Biochemist: The target is flavodoxin, with this sequence: MSKIGIIFVSVHHENTLKVLQAMKDEVELDLIPINYVKSADLSQYDYLGFASGVYYNKLSNALMKQIKNLDLSNKKTFIVYTCGSHYKKYEAEAEEILKTKSTYLGTYYCRGYDTFGPLKLIGGIARKHPSIKDIRLAQAFITDIILR

The starting minibinder is: MSLKELIEHRDFFLDMHNGLSEQLKDPEKLRREENYSFDDEEYDRRLVIISKEMTEIFAKQIEEKKKELGLN

Computed backbone of the complex, before any changes:
């Protein structure tokens, strides 16, 4: 009877939300917008996911604040993100923190259409993403996560 | 654009250029580890070129802005 919550930020082209909704189509889980974390009963969840896009080469600052401040001592955690181009391990800081304060299970990422900030000057990148294959890989990830 | 904004844009594209250039030394590694298509690789190779050009454009604008503001 594992209960899954995913705390998320999704602002740009809804890329992250599309991936999370596809996961919710396969596995019973709650999507928790970042602004509702203070009012959410997180104690009910065995699994807590943290999801955002990549902005200025980092995960959402709001998401990182929650990762740092929440009591996760009895939680199984994971990260989900979307990015226009994957030339860095954007989850590196979050992963390090989650490994020390929870049972960290892993990260899923895929590309998403990105016109954020300076990228609009070159017309955006990753226009064909998230793809159907990205979506199916996301669904495989969350299905595997709940068996751990 | 302010000097701060110019520097942020230059740094953004320089970081992109350096990261993509390193990544593309072994594109088969990416295909083994993630959903990385030949179309993705084609886009990334164009981005290496574009990000270098954007870096140079903003580097020039930074120097011009410094002169305008009387800075070194």
């Amino acid at each position: 009877m594992s209960k899954i919550g995913i705390i998320f930020v999704s602002v740009h082209h809804e890329n992250t939300l599309k991936v999370l909704q596809a996961m919710k189509d396969e596995v019973e889980l709650d999507l928790i917008p970042i602004n509702y974390v203070k009012s959410a009963d997180l104690s009910q969840y065995d699994y807590l996911g943290f999801a955002s896009g990549v902005y200025y080469n980092k995960l959402s600052n709001a998401l990182m604040k929650q990762i740092k401040n929440l009591d996760l001592s009895n939680k199984k955690t994971f990260i989900v993100y979307t990015c226009g181009s994957h030339y860095k391990k954007y989850e590196a800081e979050a992963e390090e923190i989650l490994k020390t304060k929870s049972t960290y299970l892993g990260t899923y990422y895929c590309r998403g259409y990105d016109t954020f900030g300076p990228l609009k000057l070159i017309g955006g990148i990753a226009r064909k993403h998230p793809s159907i294959k990205d979506i199916r890989l996301a669904q495989a990830f969350i299905t595997d996560i709940i068996l751990r | 654009m302010s000097l701060k904004e110019l520097i942020e844009h230059r740094d953004f594209f320089l970081d992109m250029h350096n990261g993509l250039s390193e990544q593309l030394k072994d594109p088969e590694k990416l295909r083994r580890e993630e959903n990385y298509s030949f179309d993705d690789e084609e886009y990334d190779r164009r981005l290496v070129i574009i990000s270098k050009e954007m870096t140079e454009i903003f580097a020039k604008q930074i120097e011009e802005k410094k002169k305008e503001l009387g800075l070194n």

Structural biologist: Every structure and every change in binding here is a computer prediction, not a measurement.

Biochemist: How does His9Phe + Leu20Lys + Asp40Ile in the binder fare?

Structural biologist: It ranks about level with the start, which remains our reference, the best design so far. In helix 1, Phe9 keeps the contact with target Pro118 and adds Leu121. Lys20 trades packing against target Tyr87 for a hydrogen bond to the His86 backbone, but sits near the like-charged Arg111. In helix 3, Ile40 loses the hydrogen bond to target His129 and rests against Arg111. Gains and losses may cancel.

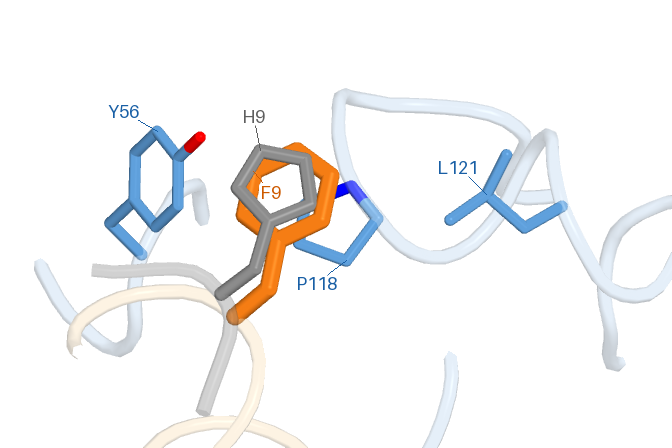
His9Phe, with the old side chain gray, the new one orange, and target Tyr56, Pro118 and Leu121 blue. Each close-up shows one of several predicted models, with close polar atoms joined by dashes; the description keeps to bonds found in a majority of the models.

Biochemist: What about His9Tyr + Tyr43Glu?

Structural biologist: That ranks far better and becomes the reference. Tyr43, in helix 3, has no stable target contact, whereas Glu43 forms a salt bridge with target Arg111, lies against Ile125 and hydrogen-bonds to the Ala126 backbone. Tyr9 reaches target Pro118 and Leu121, as Phe9 does. I suspect the glutamate, whose charge complements the arginine, matters more, though this step cannot separate the replacements.

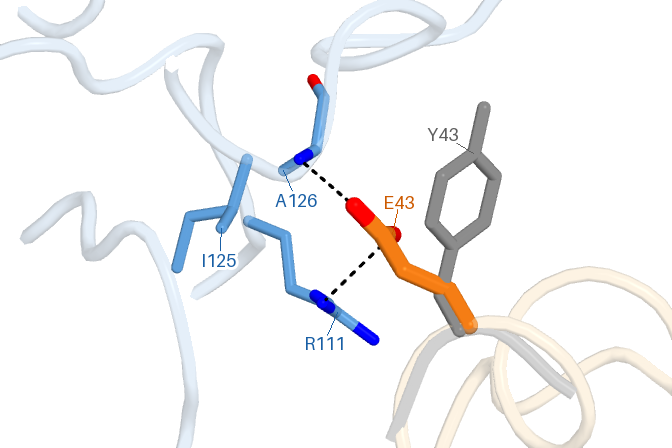
Tyr43Glu beside target Arg111, Ile125 and Ala126.

Biochemist: And Met16Phe + Ile50Glu?

Structural biologist: The pair ranks worse and is dropped. Phe16 retains methionine's contacts with target Tyr87 and Leu119 and adds Ile125. In helix 3, however, Ile50 sits against target Ile122, which Glu50 only grazes. A carboxylate probably suits that greasy surface poorly, although the rigid ring at 16 could also cost something.

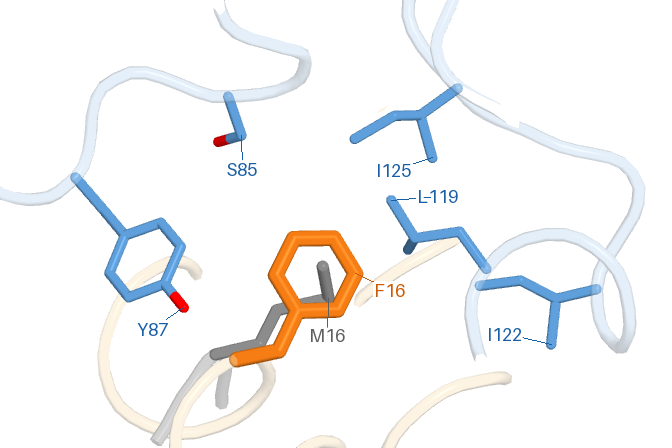
Met16Phe among target Tyr87, Leu119, Ile122 and Ile125.

Biochemist: What happens with Tyr9Met + Gly19Trp + Asn35Lys?

Structural biologist: It ranks worse, so the reference stays. Met9 preserves tyrosine's contacts, and Trp19 lies against target Ser85 and Tyr87. In the binder's loop, Asn35 contacts target Lys133 and Leu137 and hydrogen-bonds to Asp134; Lys35 exchanges all that for a hydrogen bond to the target's Tyr109 backbone. Binder Asp15 also loses its hydrogen bond to target Asn57 and its salt bridge to Lys88. Either disruption could outweigh the added packing.

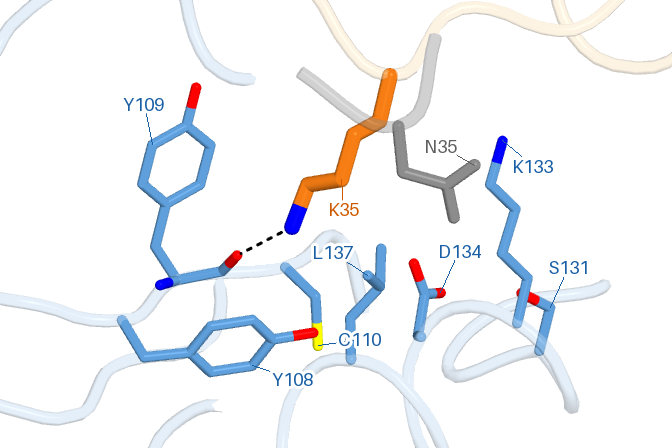
Asn35Lys with target Tyr109, Lys133, Asp134 and Leu137.

Biochemist: How does Gly19Asp + Glu43Gln compare?

Structural biologist: Worse than the reference, and neither is kept. Asp19 gains packing against target Tyr87 and a salt bridge with Lys88. Neutral Gln43, though, loses the salt bridge to target Arg111 and only brushes Ile125 and Ala126. The new charge pair apparently cannot make up for what glutamate provides.

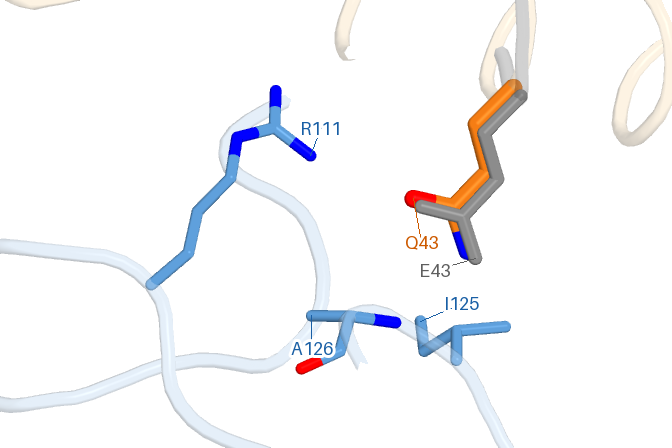
Glu43Gln near target Arg111, Ile125 and Ala126.

Biochemist: And the combination Leu20Glu + Glu43Gln?

Structural biologist: This also ranks worse and is set aside. Glu20 stays against target Tyr87 and adds a hydrogen bond to Ser85. Here Gln43 keeps the contact with target Ile125 and the bond to the Ala126 backbone, losing only the salt bridge. That suggests the charge at 43 matters, though removing Leu20 may contribute.

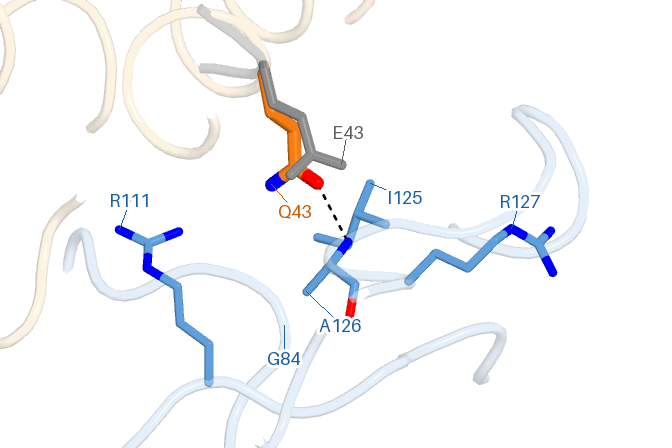
Glu43Gln with target Gly84, Arg111, Ile125, Ala126 and Arg127.

Biochemist: What does Glu34Tyr + Tyr36Glu do?

Structural biologist: The ranking hardly moves, and the reference stands. Both positions lie in the binder's loop. Tyr34 loses the hydrogen bond to target Tyr109 but rests against that residue and His86. Glu36 turns a glancing contact with target Arg111 into a salt bridge. Since binder Glu43 and Asp44 already pair with that arginine, more negative charge may add little.

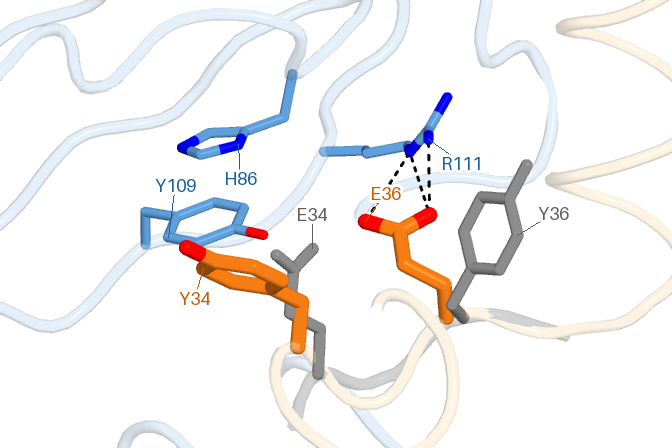
Glu34Tyr + Tyr36Glu beside target His86, Tyr109 and Arg111.

Biochemist: What about Glu8Lys + Phe58Leu?

Structural biologist: This step ranks better, and both replacements carry forward. Glu8 has no lasting target contact, while Lys8 lies against target Tyr56, plausibly because lysine's long, positively tipped chain suits an aromatic ring. Binder Tyr9 also picks up target Gly117. In helix 3, Leu58 gives up phenylalanine's contact with target Leu121, so that contact seems dispensable here. Neither replacement can take sole credit.

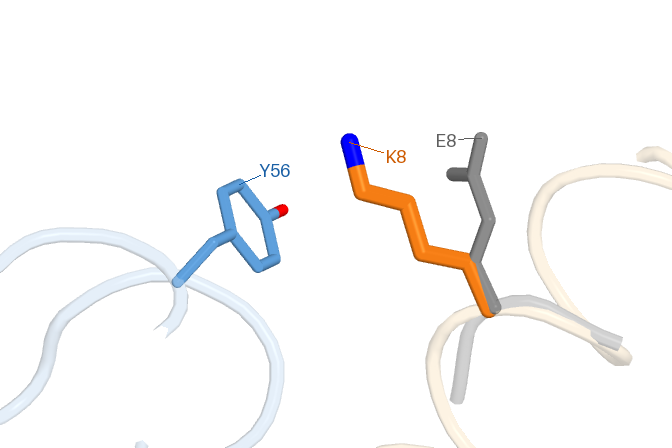
Glu8Lys next to target Tyr56.

Biochemist: How does Phe12Ser + Asp15Glu come out?

Structural biologist: Far worse, so it is discarded. In helix 1, Phe12 covers target Pro118 and Leu119, but small, polar Ser12 reaches only Pro118. Glu15 keeps aspartate's hydrogen bond to target Asn57 and salt bridge to Lys88. With those preserved, the missing hydrophobic ring is the likelier cause.

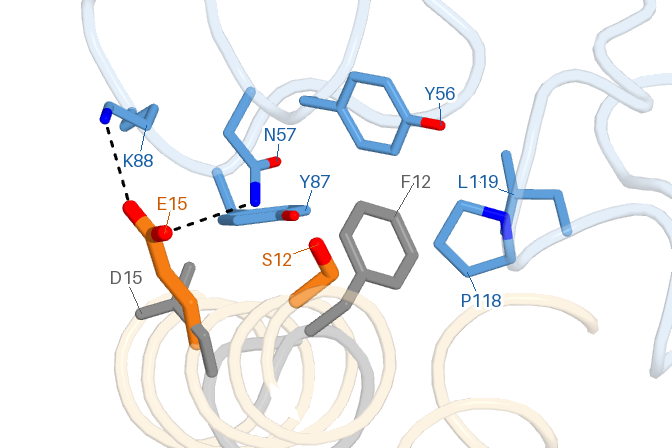
Phe12Ser + Asp15Glu with target Asn57, Lys88, Pro118 and Leu119.

Biochemist: And Leu30Pro + Glu34Ser + Met54Trp?

Structural biologist: Together they rank better, giving a new reference. Position 30, in helix 2, has no stable target contact before or after. Ser34 largely lets go of target Tyr109, and binder Gln23 loses its hydrogen bond to the target's His86 backbone. Trp54, in helix 3, meets target Leu121 and Ile122 just as methionine does. Its broad ring may cover them more fully, but the contacts alone do not explain the gain.

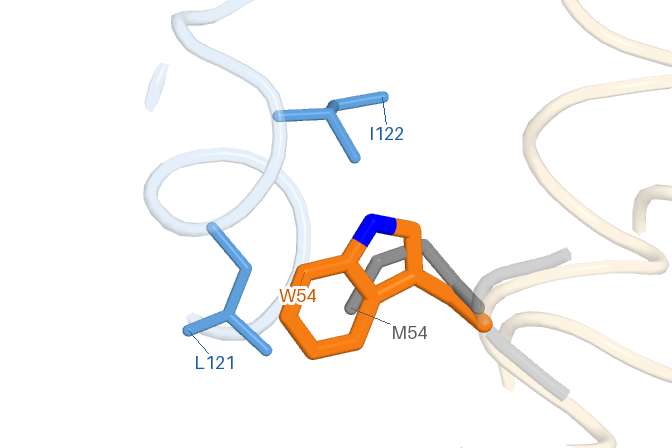
Met54Trp beside target Leu121 and Ile122.

Biochemist: What comes of Gln23Leu + Glu43Ala?

Structural biologist: The design ranks worse and is not kept. Leu23 settles against target Tyr87, which Gln23 only skims. Ala43, short and uncharged, loses glutamate's hold on target Arg111, Ile125 and Ala126. As with the glutamine variants, losing Glu43 is the probable cost.

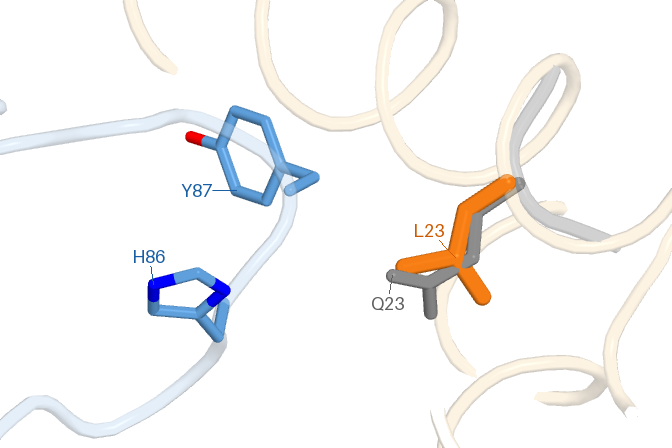
Gln23Leu near target His86 and Tyr87.

Biochemist: Where does Tyr9Leu + Phe12Ile land?

Structural biologist: It ranks far worse, leaving the reference unchanged. Leu9 keeps target Pro118 but exchanges Gly117 and Leu121 for Phe116. Ile12 keeps target Tyr56 but leaves Pro118 and Leu119 for Asn57 and Phe116. Binder Phe13 also loses target Ile122. Hydrophobicity alone seems insufficient; this patch may need the reach and flat faces of aromatic rings.

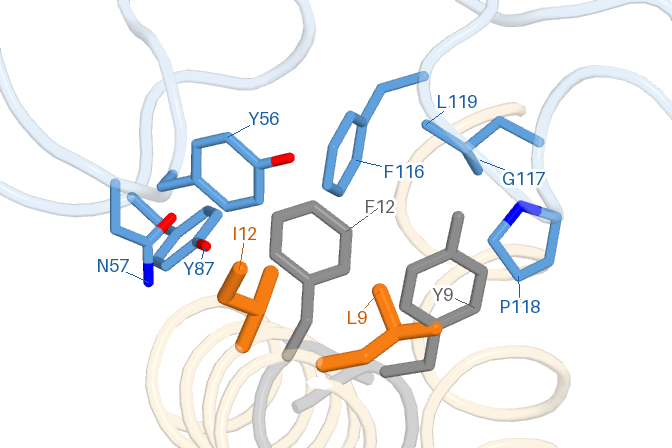
Tyr9Leu + Phe12Ile among target Tyr56, Asn57, Phe116, Pro118 and Leu119.

Biochemist: What about Tyr9Glu + Phe13Asn + Asp44Tyr?

Structural biologist: That ranks worse, and none carries forward. Glu9 leaves target Gly117, Pro118 and Leu121 to hydrogen-bond with Tyr56. Asn13 loses phenylalanine's contacts with target Pro118 and Ile122, and binder Phe12 comes away from target Pro118 and Leu119. Tyr44 swaps the salt bridge to target Arg111 for packing against it and Ser85, plus a hydrogen bond to the His86 backbone. Both the thinner hydrophobic cover and the lost charge could matter.

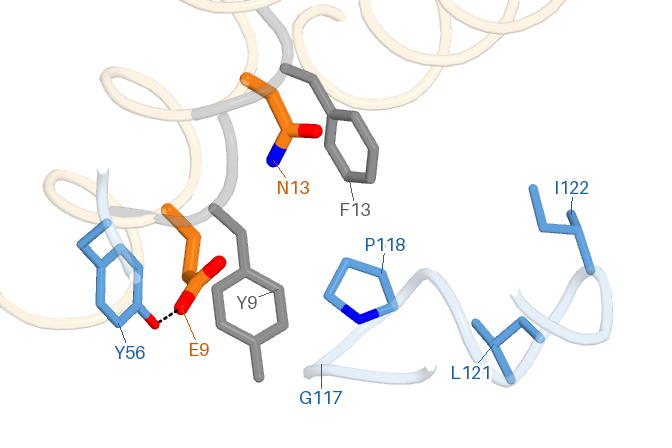
Tyr9Glu + Phe13Asn with target Tyr56, Gly117, Pro118, Leu121 and Ile122.

Biochemist: And Tyr36Trp + Asp44Arg?

Structural biologist: The reference stays, as this pair ranks worse. Trp36 loses tyrosine's faint contact with target Arg111. Arg44 forfeits aspartate's salt bridge to the same residue and finds no stable partner, while binder Asp40 also loses its packing there. A positive side chain is probably unwelcome so near the target's arginine.

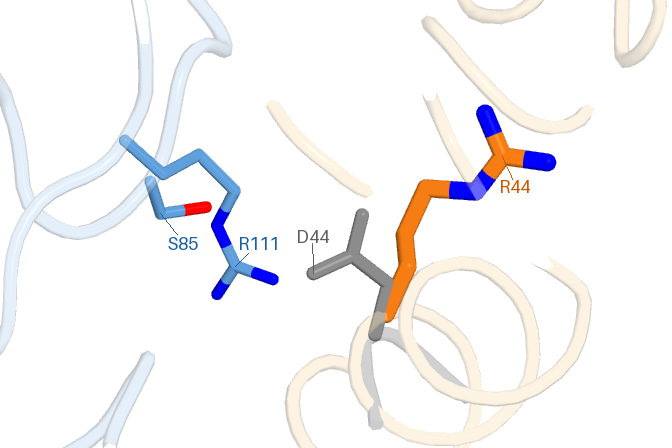
Asp44Arg near target Ser85 and Arg111.

Biochemist: How does Phe12Val + Phe13Tyr fare?

Structural biologist: It ranks far worse and is dropped. Val12 contacts target Tyr56 and Asn57 but no longer Pro118 or Leu119. Tyr13 keeps target Pro118 and shifts from Ile122 to Leu119. Serine, isoleucine and valine at 12 all accompany large setbacks, which points to Phe12, although each comes with another replacement.

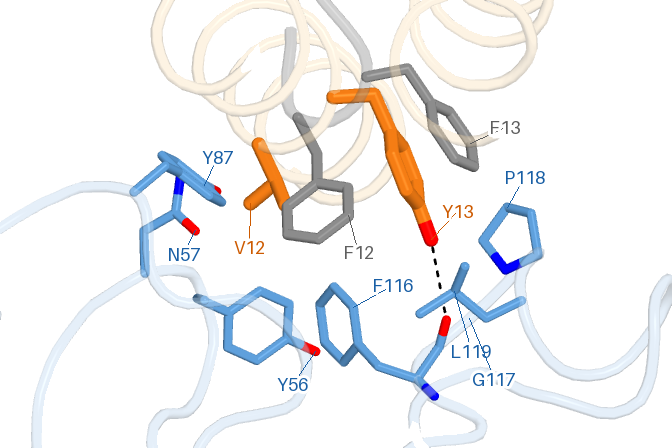
Phe12Val + Phe13Tyr among target Tyr56, Asn57, Pro118 and Leu119.

Biochemist: What does Gln23Tyr + Tyr36Gln give?

Structural biologist: A design that ranks worse and is not adopted. Tyr23 rests against target Tyr87 and Gln36 hydrogen-bonds to target Arg111, where the old side chains make only slight contact. Binder Asp44 also gains a hydrogen bond to target Ser85. These apparent gains leave the result unexplained.

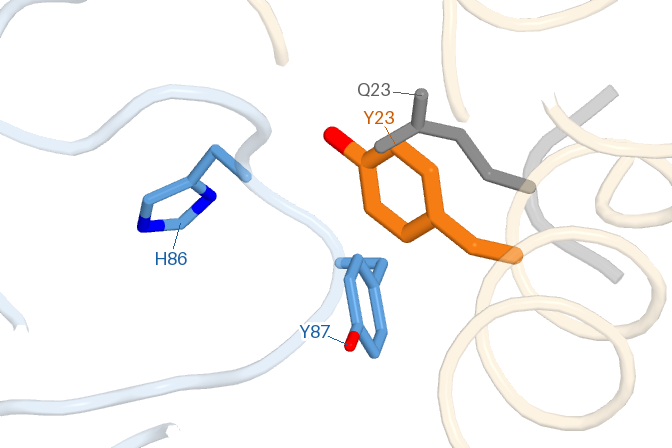
Gln23Tyr beside target His86 and Tyr87.

Biochemist: Which design is best overall?

Structural biologist: The one carrying Glu8Lys + His9Tyr + Leu30Pro + Glu34Ser + Tyr43Glu + Met54Trp + Phe58Leu. It ranks far better than the start, and its interface is predicted with confidence.

Its sequence is: MSLKELIKYRDFFLDMHNGLSEQLKDPEKPRRESNYSFDDEEEDRRLVIISKEWTEILAKQIEEKKKELGLN

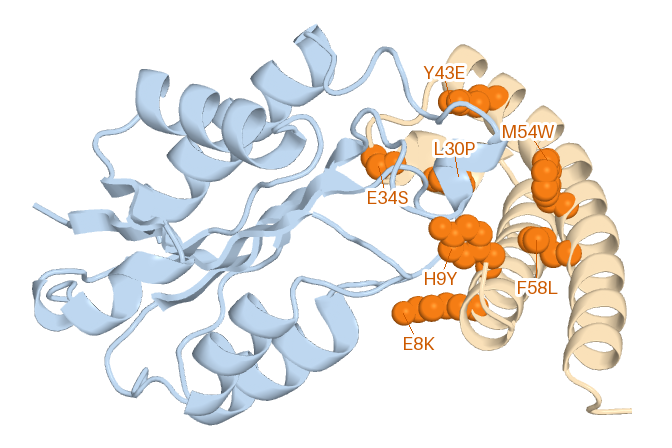
The final complex, with flavodoxin pale blue, the binder pale orange and side chains that differ from the start as orange spheres.

Biochemist: So what does this target want from a binder?

Structural biologist: The predictions favor broad hydrophobic cover over target Pro118, Leu119, Leu121, Ile122 and Ile125. The binder supplies it with aromatic Tyr9, Phe12, Phe13 and Trp54, backed by aliphatic Leu47 and Ile50. They also favor acidic side chains at binder positions 43 and 44 facing target Arg111, with Glu43 reaching the target's Ala126 backbone too.

Around that core, the favored design sets Lys8 against target Tyr56, and Met16 and Leu20 against target Tyr87. Short polar side chains complete it: Asp15 for target Asn57 and Lys88, Asn35 for target Asp134, and Asp40 for target His129.

Because the replacements come in groups, individual roles remain inferences. Still, the predictions argue against shrinking Phe12, putting polar residues such as Asn13 or Glu50 on the binder's hydrophobic face, and removing or reversing the charge at 43 or 44, even in exchange for new contacts elsewhere.